# A helical minibinder on a DUF5333 domain protein: notes on the interface

The target surface considered here is mostly helical: a broad stretch of hydrophobic side chains with charged residues around it. It belongs to a DUF5333 domain-containing protein from Rhodobacterales, and the binder is a 66-residue minibinder. The structures and the binding outcomes below all come from computation, not measurement, and may be mistaken.

Target sequence: MTSTLMTSARMSLAALLLGAPAYATTLADDAVVFDSMVQSVVVTEVVGGCPAISVNQRRMNRLTKKMMKQISRSGYSTGQIMLLRDEAYLARIAVAADEFYRANGVVEKNESALCALGKSEIAGRTPIGKLLQE

Starting binder sequence: MTPEELDEKVKELHKKIDKSKLSEEMKELLKELIDDVAEDIKKHGSKESSQFFRALSLLIEGIPFQ

Predicted starting complex, target first:
């Protein structure tokens, strides 16, 4: 008669009205800040390695504003911000940049490869390509 | 980058930060961060610190003036 897939979870929990303590997100875990740093690394390397490509300064200004606004809103302490120079954080940025290059077929960061990458990013209107101009 | 070119760039970044709309606390913090990284580059020649300095410099050059 009755096919039953019923699952009843009856939980008679005393309501916990205590708020969990709010922990500030650390700067090291802030994706906006981290992504901005990685994008800036790639942009400096493409522009440094490819004479035909320069920074799109207007778009770069927007990235800076976004990052600074995120830092201001989040209320990071002085000590948290100084962690940006921490060796482990810098290594994470370098790894992410390397992963980006590998994902885009860049094996050696020579002029030919960096120019091809930069032109492809510009043509694709990717986040990094928007920061570059020919 | 020669040590002299690095010192000149640090001075330029300090001026940019000082002219910015950032709070005084943030201005001092960014200047301290730049100074610390530049000193590390001079003393140790770290590739990661140099990469970071160039990336940070580019971001700072995007800060709007007062």
């Amino acid at each position: 008669m009755t096919s039953t897939l019923m699952t009843s979870a009856r939980m008679s929990l005393a309501a916990l009205l205590l708020g969990a303590p709010a922990y500030a997100t650390t700067l090291a875990d802030d994706a906006v800040v981290f992504d901005s740093m990685v994008q800036s690394v790639v942009v400096t390397e493409v522009v440094g390695g490819c004479p035909a490509i320069s920074v799109n300064q207007r778009r770069m200004n927007r990235l800076t504003k976004k990052m600074m606004k995120q830092i201001s809103r989040s209320g990071y302490s002085t000590g948290q911000i100084m962690l940006l120079r921490d060796e482990a954080y810098l290594a994470r940025i370098a790894v992410a940049a390397d992963e980006f290059y590998r994902a885009n077929g860049v094996v050696e960061k020579n002029e030919s490869a960096l120019c091809a990458l930069g032109k492809s990013e510009i043509a694709g209107r990717t986040p990094i390509g928007k920061l570059l101009q020919e | 980058m020669t040590p002299e070119e690095l010192d000149e760039k640090v001075k330029e970044l300090h001026k940019k930060i000082d002219k910015s709309k950032l709070s005084e606390e943030m201005k001092e913090l960014l200047k301290e961060l730049i100074d610390d990284v530049a000193e590390d580059i001079k003393k140790h020649g770290s590739k990661e610190s140099s990469q970071f300095f160039r990336a940070l410099s580019l971001l700072i050059e995007g800060i709007p003036f007062q």

Two binder helices covered this surface. Helix 2 ran over target M68, T78, I81, M82, L84 and R85, with binder L29, L30 and L33 supplying hydrophobic contacts and D36 a salt bridge to R85. Helix 3 covered target M37, S40, V41, V43, T44, M60, L63, M67 and L90, mainly through binder F52, A55, L58 and L59. Each mutant was compared with the working design, the best found so far, and replaced it only if predicted to bind better.

## The T78, I81 and M82 patch, and T44

The first mutant, L29I + R54K, was computed to be neutral, so the working design stayed as it was. On helix 2, L29 had touched target T78, I81 and M82; I29 kept the first two and lost M82. On helix 3, K54 rested against target T44 more firmly than R54 had. Both edits preserved the character of the side chain, hydrophobic in one case and positive in the other, which may be why so little changed.

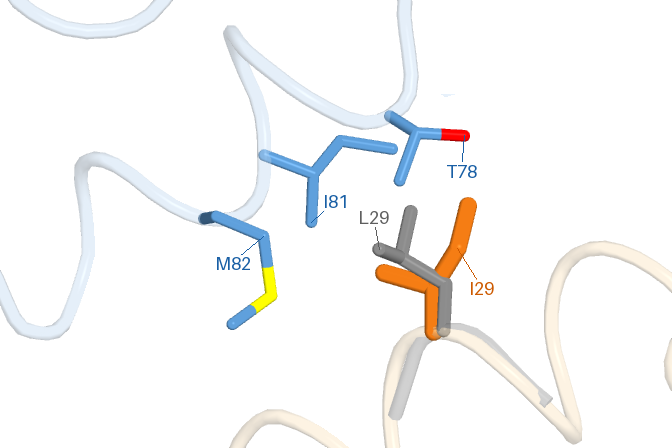
Close-up of L29I with target T78, I81 and M82; the old side chain is gray, the new one orange and the target's residues blue. In every panel, a dashed line is a polar contact in that particular model; the text follows the consensus of the predictions, so the two can differ.

## The V43, T44, V55 and M60 cluster

The L58Y + P64G mutant came out far behind in the prediction and was not kept. L58, on helix 3, had sat among target V43, T44, V55 and M60, while P64, in the loop after it, had no lasting contact. Neither new residue was placed reliably by the model, so the contacts cannot explain the result. One inference is that a large aromatic ring with a polar hydroxyl suits this cluster less well than leucine.

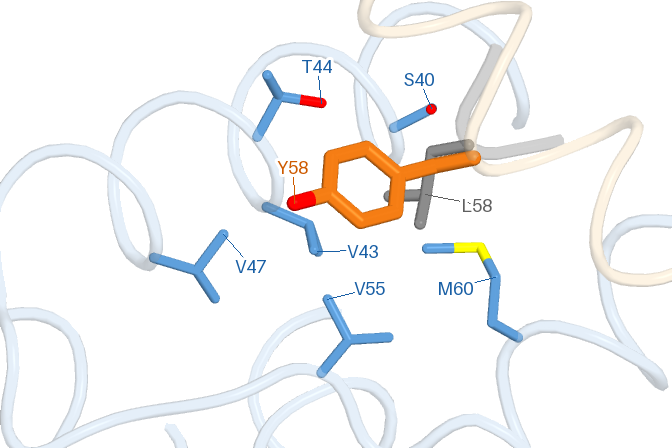
Close-up of L58Y with target S40, V43, T44, V47, V55 and M60.

## From I71 across to L84

For M26W + L56Y, the predicted effect was strongly negative, and the working design was unchanged. Yet both edits added contacts. W26, on helix 2, touched target M68, I71 and I81 and hydrogen-bonded to S72, where M26 had made only slight contact. Y56, on helix 3, met target M37 and L84 and hydrogen-bonded to the L84 backbone. Elsewhere, the A55 backbone lost its hydrogen bond to target S40, and F52 moved off L84. These losses do not clearly account for so large a penalty.

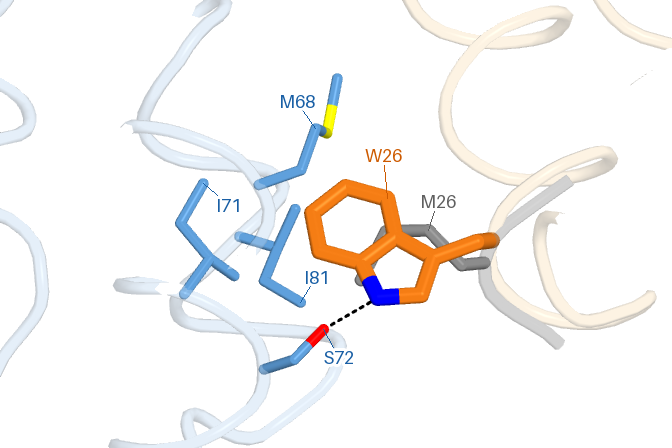
Close-up of M26W with target M68, I71, S72 and I81.

The L33M + R54L mutant was computed to be strongly unfavorable and was set aside. L33, on helix 2, had pressed against target M82, L84 and R85; M33 exchanged the R85 contact for one with I81. L54 gained a firmer contact with target T44, and binder E25 picked up a hydrogen bond to T78. The modelled contacts do not show why the prediction fell so far.

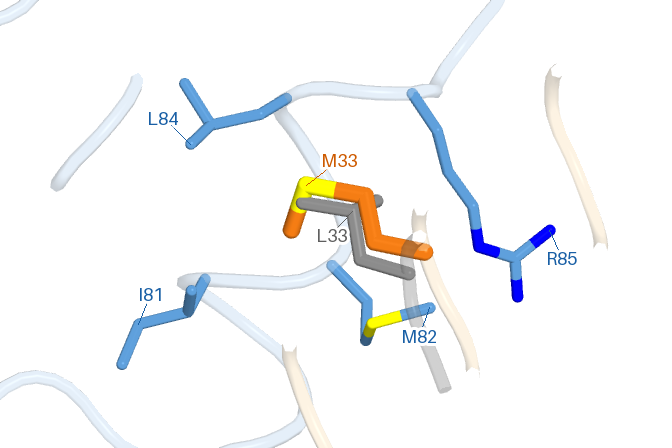
Close-up of L33M with target I81, M82, L84 and R85.

## The charged group at E45, D98 and K109

With D40R + Q51R, the mutant came out ahead in the prediction and became the new working design. On helix 2, D40 had made no lasting contact, whereas R40 hydrogen-bonded to the backbone of target R85. On helix 3, Q51 had touched target V41 and hydrogen-bonded to E45; R51 instead formed salt bridges with E45 and D98, though it also lay near the positive K109. A positive side chain facing two acidic ones probably helped, but the pair was tested together and the share of each edit is unknown.

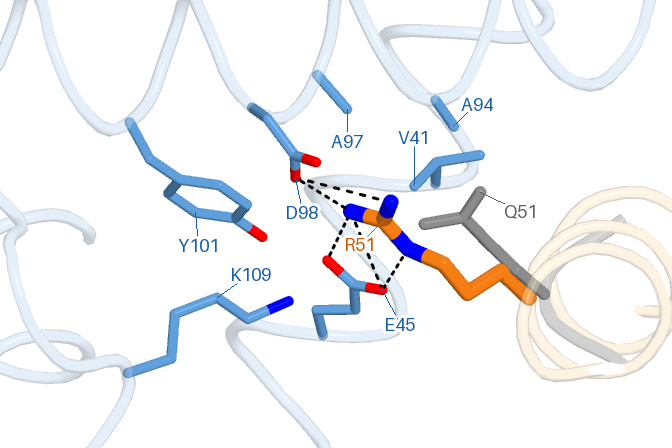
Close-up of Q51R with target V41, E45, A94, A97, D98, Y101 and K109.

## The hydrophobic face of helix 3

The F52E + L58F mutant was predicted to be far worse, so both edits were dropped. F52 had covered target M37, L84 and L90, and E52 kept only L90. F58 touched target T44 alone, losing the V43, V55 and M60 contacts of L58. Putting a negative charge where an aromatic ring had met hydrophobic residues is a likely part of the cost, though F58 also lost contact.

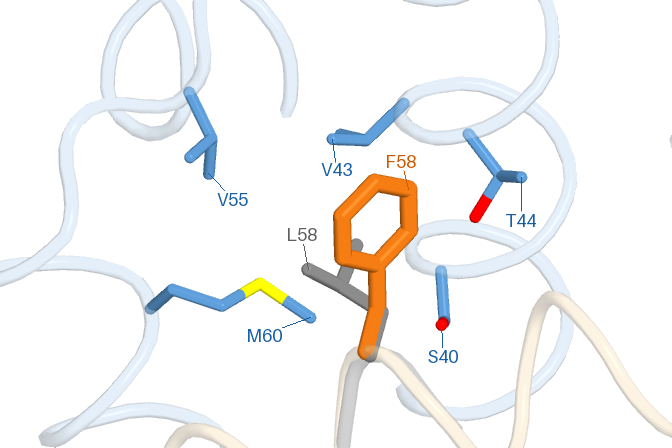
Close-up of L58F with target S40, V43, T44, V55 and M60.

L33D + L59T was also computed to be strongly unfavorable, leaving the working design in place. D33 formed a salt bridge with target R85 but gave up M82 and L84. L59, near the end of helix 3, had touched target M37, S40, M60, L63 and M67; T59 kept M67, touched T64 and hydrogen-bonded to S40. Its backbone hydrogen bond to T64 survived. The inference is that the new polar contacts did not repay the hydrophobic ones lost by these smaller, more polar side chains.

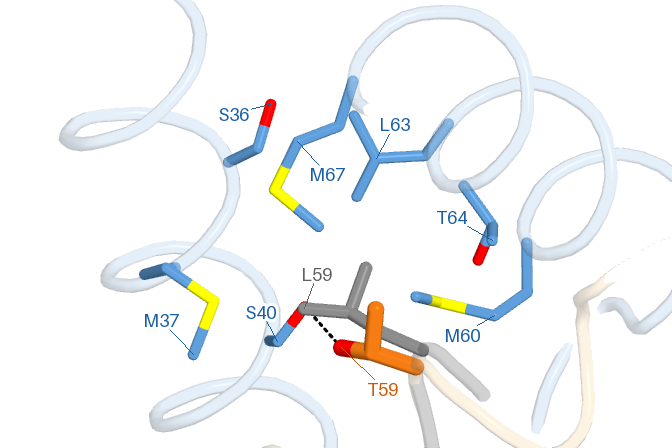
Close-up of L59T with target S36, M37, S40, M60, L63, T64 and M67.

The L59H + G62L mutant had a predicted effect close to zero and was not carried forward. H59 lost target M37 but stayed against S40, M60, L63 and M67, and added hydrogen bonds to S40 and T64. L62, one turn further along helix 3, settled against target M60, where G62 had made only slight contact. Histidine is polar but still sizeable, which may be how it kept most of leucine's contacts.

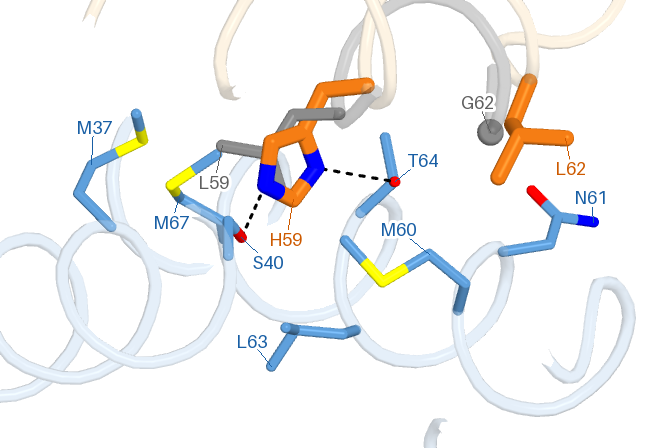
Close-up of L59H and G62L with target M37, S40, M60, N61, L63, T64 and M67.

## The close approach at S40

The L22M + A55I mutant came out far behind in the prediction and was rejected. In the loop before helix 2, M22 made firmer contact with target M68 than L22 had. On helix 3, A55 had touched target S40 and V41, and its backbone had hydrogen-bonded to S40. I55 touched M37 and V41 but lost that hydrogen bond. A bulkier side chain may have crowded the approach to S40, although L22M was changed at the same time.

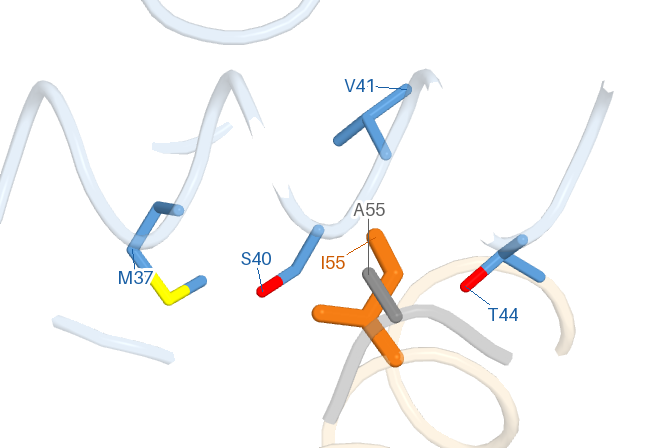
Close-up of A55I with target M37, S40, V41 and T44.

For A55L + L59Q, the predicted effect was again strongly negative, and the working design stood. L55 reached target M37, S40 and V41, but the backbone hydrogen bond to S40 was gone. Q59 hydrogen-bonded to S40 and kept its backbone bond to T64, but lost M37, M60 and L63. Added bulk at 55 and a polar group at 59 could each have contributed; this mutant cannot separate them.

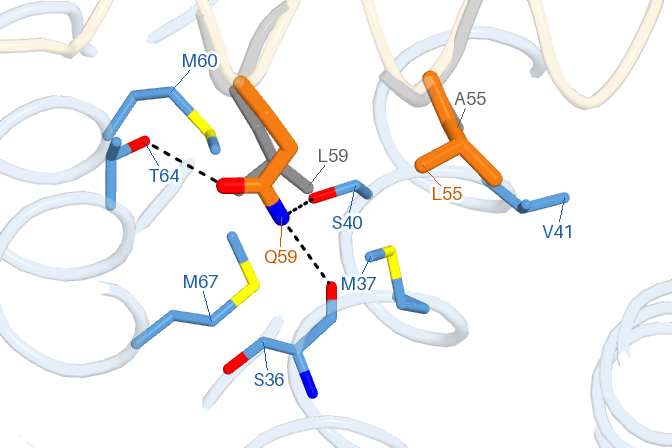
Close-up of L59Q and A55L with target S36, M37, S40, V41, M60, T64 and M67.

## The L84 and R85 end of helix 2

L33Q + R40E was computed to be strongly unfavorable and went no further. Q33 left target M82, L84 and R85 and touched only L83. E40 made no lasting contact, so the hydrogen bond from R40 to the R85 backbone disappeared. Binder D36 also lost its packing against R85. A polar side chain replacing leucine among hydrophobic neighbors is a plausible cause, but the loss at position 40 came with it.

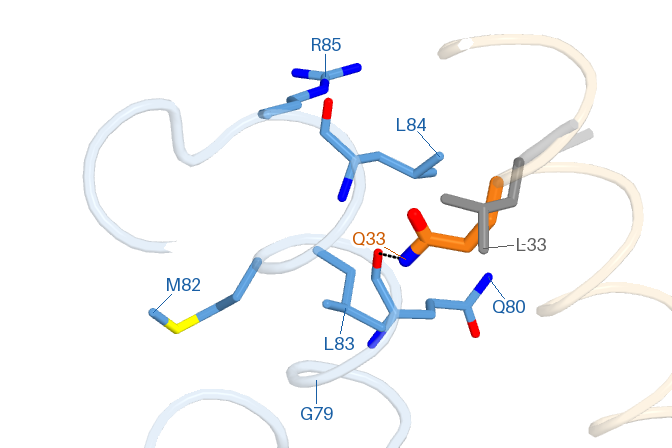
Close-up of L33Q with target G79, Q80, M82, L83, L84 and R85.

The L33Y + E48L mutant came out behind in the prediction, by a plain margin, and was not adopted. Y33 lost target M82 but kept L84 and R85, and hydrogen-bonded to the L84 backbone. On helix 3, L48 lay against target L90 and A91, where E48 had made only slight contact with A94. With more contacts gained than lost, the model's contacts leave this result unexplained.

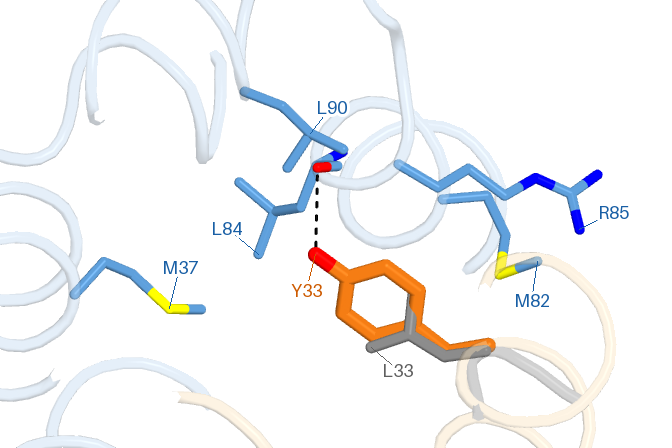
Close-up of L33Y with target M37, M82, L84, R85 and L90.

With L33F + R40Q, the predicted effect was strongly negative, and the working design remained. F33 met the same target residues as L33 had: M82, L84 and R85. Q40, however, made no lasting contact and lost the hydrogen bond to the R85 backbone, while E25 lost its bond to target T78. The lost polar contacts may matter, but they seem a thin explanation for so large a drop.

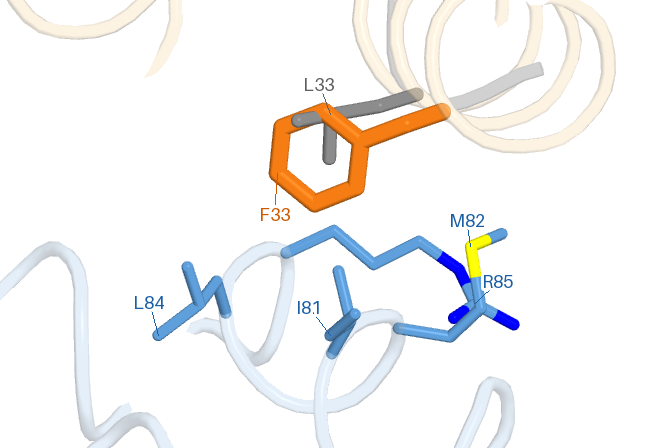
Close-up of L33F with target I81, M82, L84 and R85.

## The M37, Y89 and L90 surface

The F52Y + A55G mutant was computed to be favorable and became the new working design. Y52 stayed against target M37 and L90, added Y89 and I93, and hydrogen-bonded to the L84 backbone. G55 gave up its side-chain contacts, but its backbone kept the hydrogen bond to S40. Nearby, E48 now touched target L90 and A91 and hydrogen-bonded to the A91 backbone. Tyrosine is both aromatic and able to hydrogen-bond, which plausibly suited this mixed surface; the separate effect of A55G is not known.

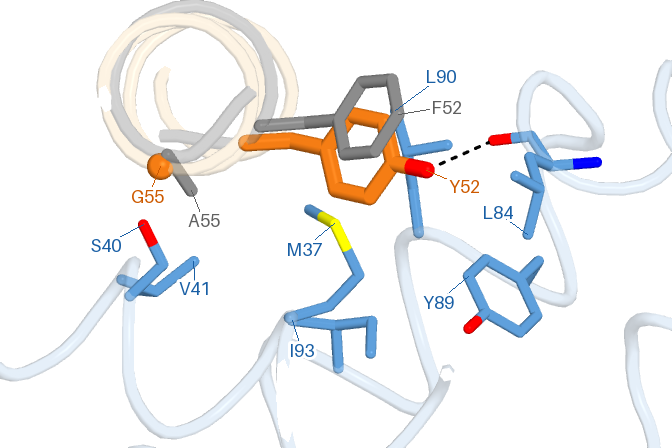
Close-up of F52Y and A55G with target M37, S40, V41, L84, Y89, L90 and I93.

## The charged rim around E87 and R85

L33N + E48Y came out plainly behind in the prediction, so neither edit was retained. N33 touched target R85 but no longer L84. Y48 stayed against L90, A91 and A94 and added E87, but lost the hydrogen bond to the A91 backbone. Binder R40 gained a salt bridge with E87, while M26 lost contact with M68 and I81. Asparagine is small and polar, a likely poor substitute for leucine, though Y48 may also have played a part.

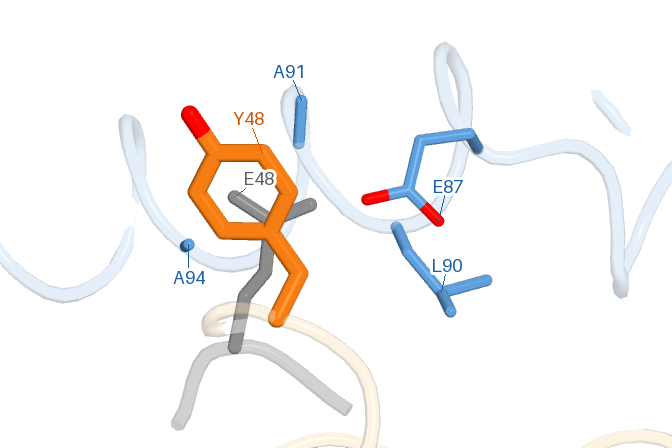
Close-up of E48Y with target E87, L90, A91 and A94.

The E32R + R54E mutant was computed to make no real difference, and the working design was kept. On helix 2, E32 had touched target M82 and paired with R85 in a salt bridge; R32 kept only the M82 contact. On helix 3, E54 rested against target T44 just as R54 had. Losing an opposite-charge pair would ordinarily be expected to cost something, and the contacts do not show what offset it.

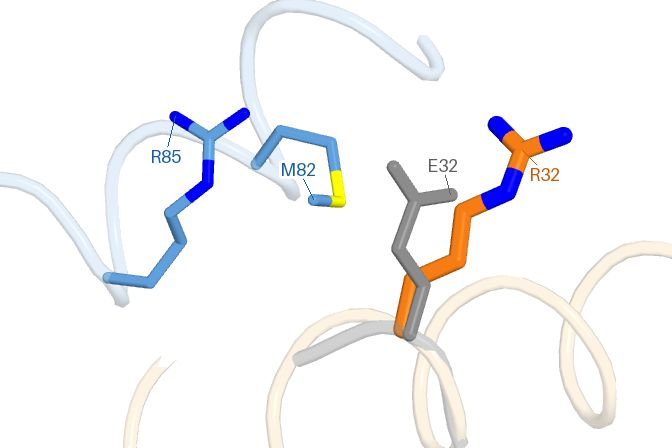
Close-up of E32R with target M82 and R85.

The R51Y + L58Q mutant was predicted to be far worse and was discarded. Y51 touched target V41, E45 and A94 and hydrogen-bonded to K109, but the salt bridges of R51 with E45 and D98 were gone. Q58 kept only target M60 of leucine's four contacts. Lost charge pairing and lost hydrophobic contact both fit the result, and they cannot be told apart here.

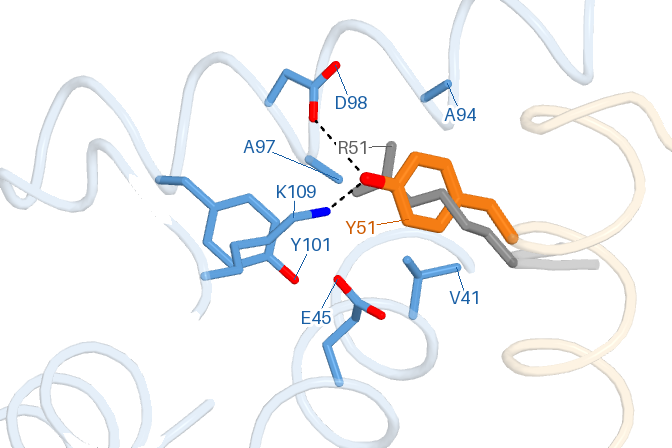
Close-up of R51Y with target V41, E45, A94, A97, D98, Y101 and K109.

## The assembled interface

The best design overall was therefore the one carrying D40R + Q51R and F52Y + A55G, predicted to bind better than the starting design.

Best binder sequence: MTPEELDEKVKELHKKIDKSKLSEEMKELLKELIDDVAERIKKHGSKESSRYFRGLSLLIEGIPFQ

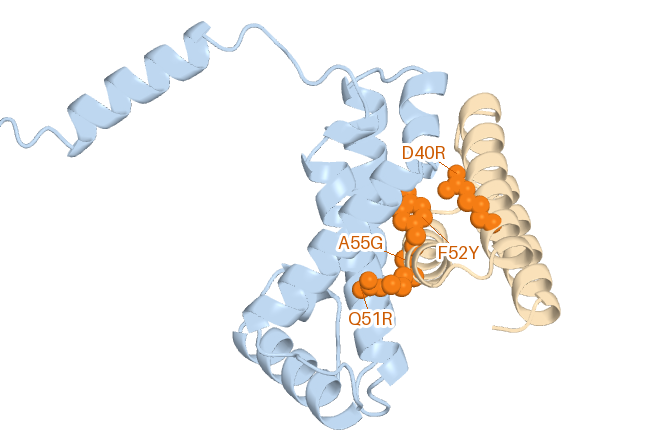
The whole final complex, with the target pale blue, the binder pale orange and the side chains that differ from the start shown as orange spheres.

## What this target wants from a binder

The predictions favor a hydrophobic core flanked by well-placed charges. Position 58 carries the contact with target V43, T44, V55 and M60, and leucine is the side chain to keep: tyrosine, phenylalanine and glutamine all appeared in much weaker predicted mutants. Position 33, facing L84 and R85, also favors leucine, since all six replacements tried, polar and hydrophobic alike, came in mutants that fell behind. Each of these edits had a partner, so the evidence is consistent rather than conclusive.

At position 59, leucine remains the safe choice. Histidine was tolerated alongside G62L, whereas threonine and glutamine appeared in strongly unfavorable mutants. Position 55 should stay small: glycine was in a favorable mutant, isoleucine and leucine in very unfavorable ones. Its backbone hydrogen bond to target S40 looks useful but not decisive, because the neutral L59H + G62L mutant lost it too.

Position 52 favors an aromatic side chain, with tyrosine in the best design and glutamate best avoided. Position 51 favors arginine, opposite target E45 and D98. Arginine at 40 is worth keeping, though its own contribution was never isolated. Glutamate at 48 is a reasonable choice against L90 and A91, as leucine and tyrosine there both came in weaker predicted mutants. Positions 32 and 54 seem more forgiving of a change in charge. Above all, new contacts alone are a poor guide: M26W + L56Y gained several and was still predicted to be far worse.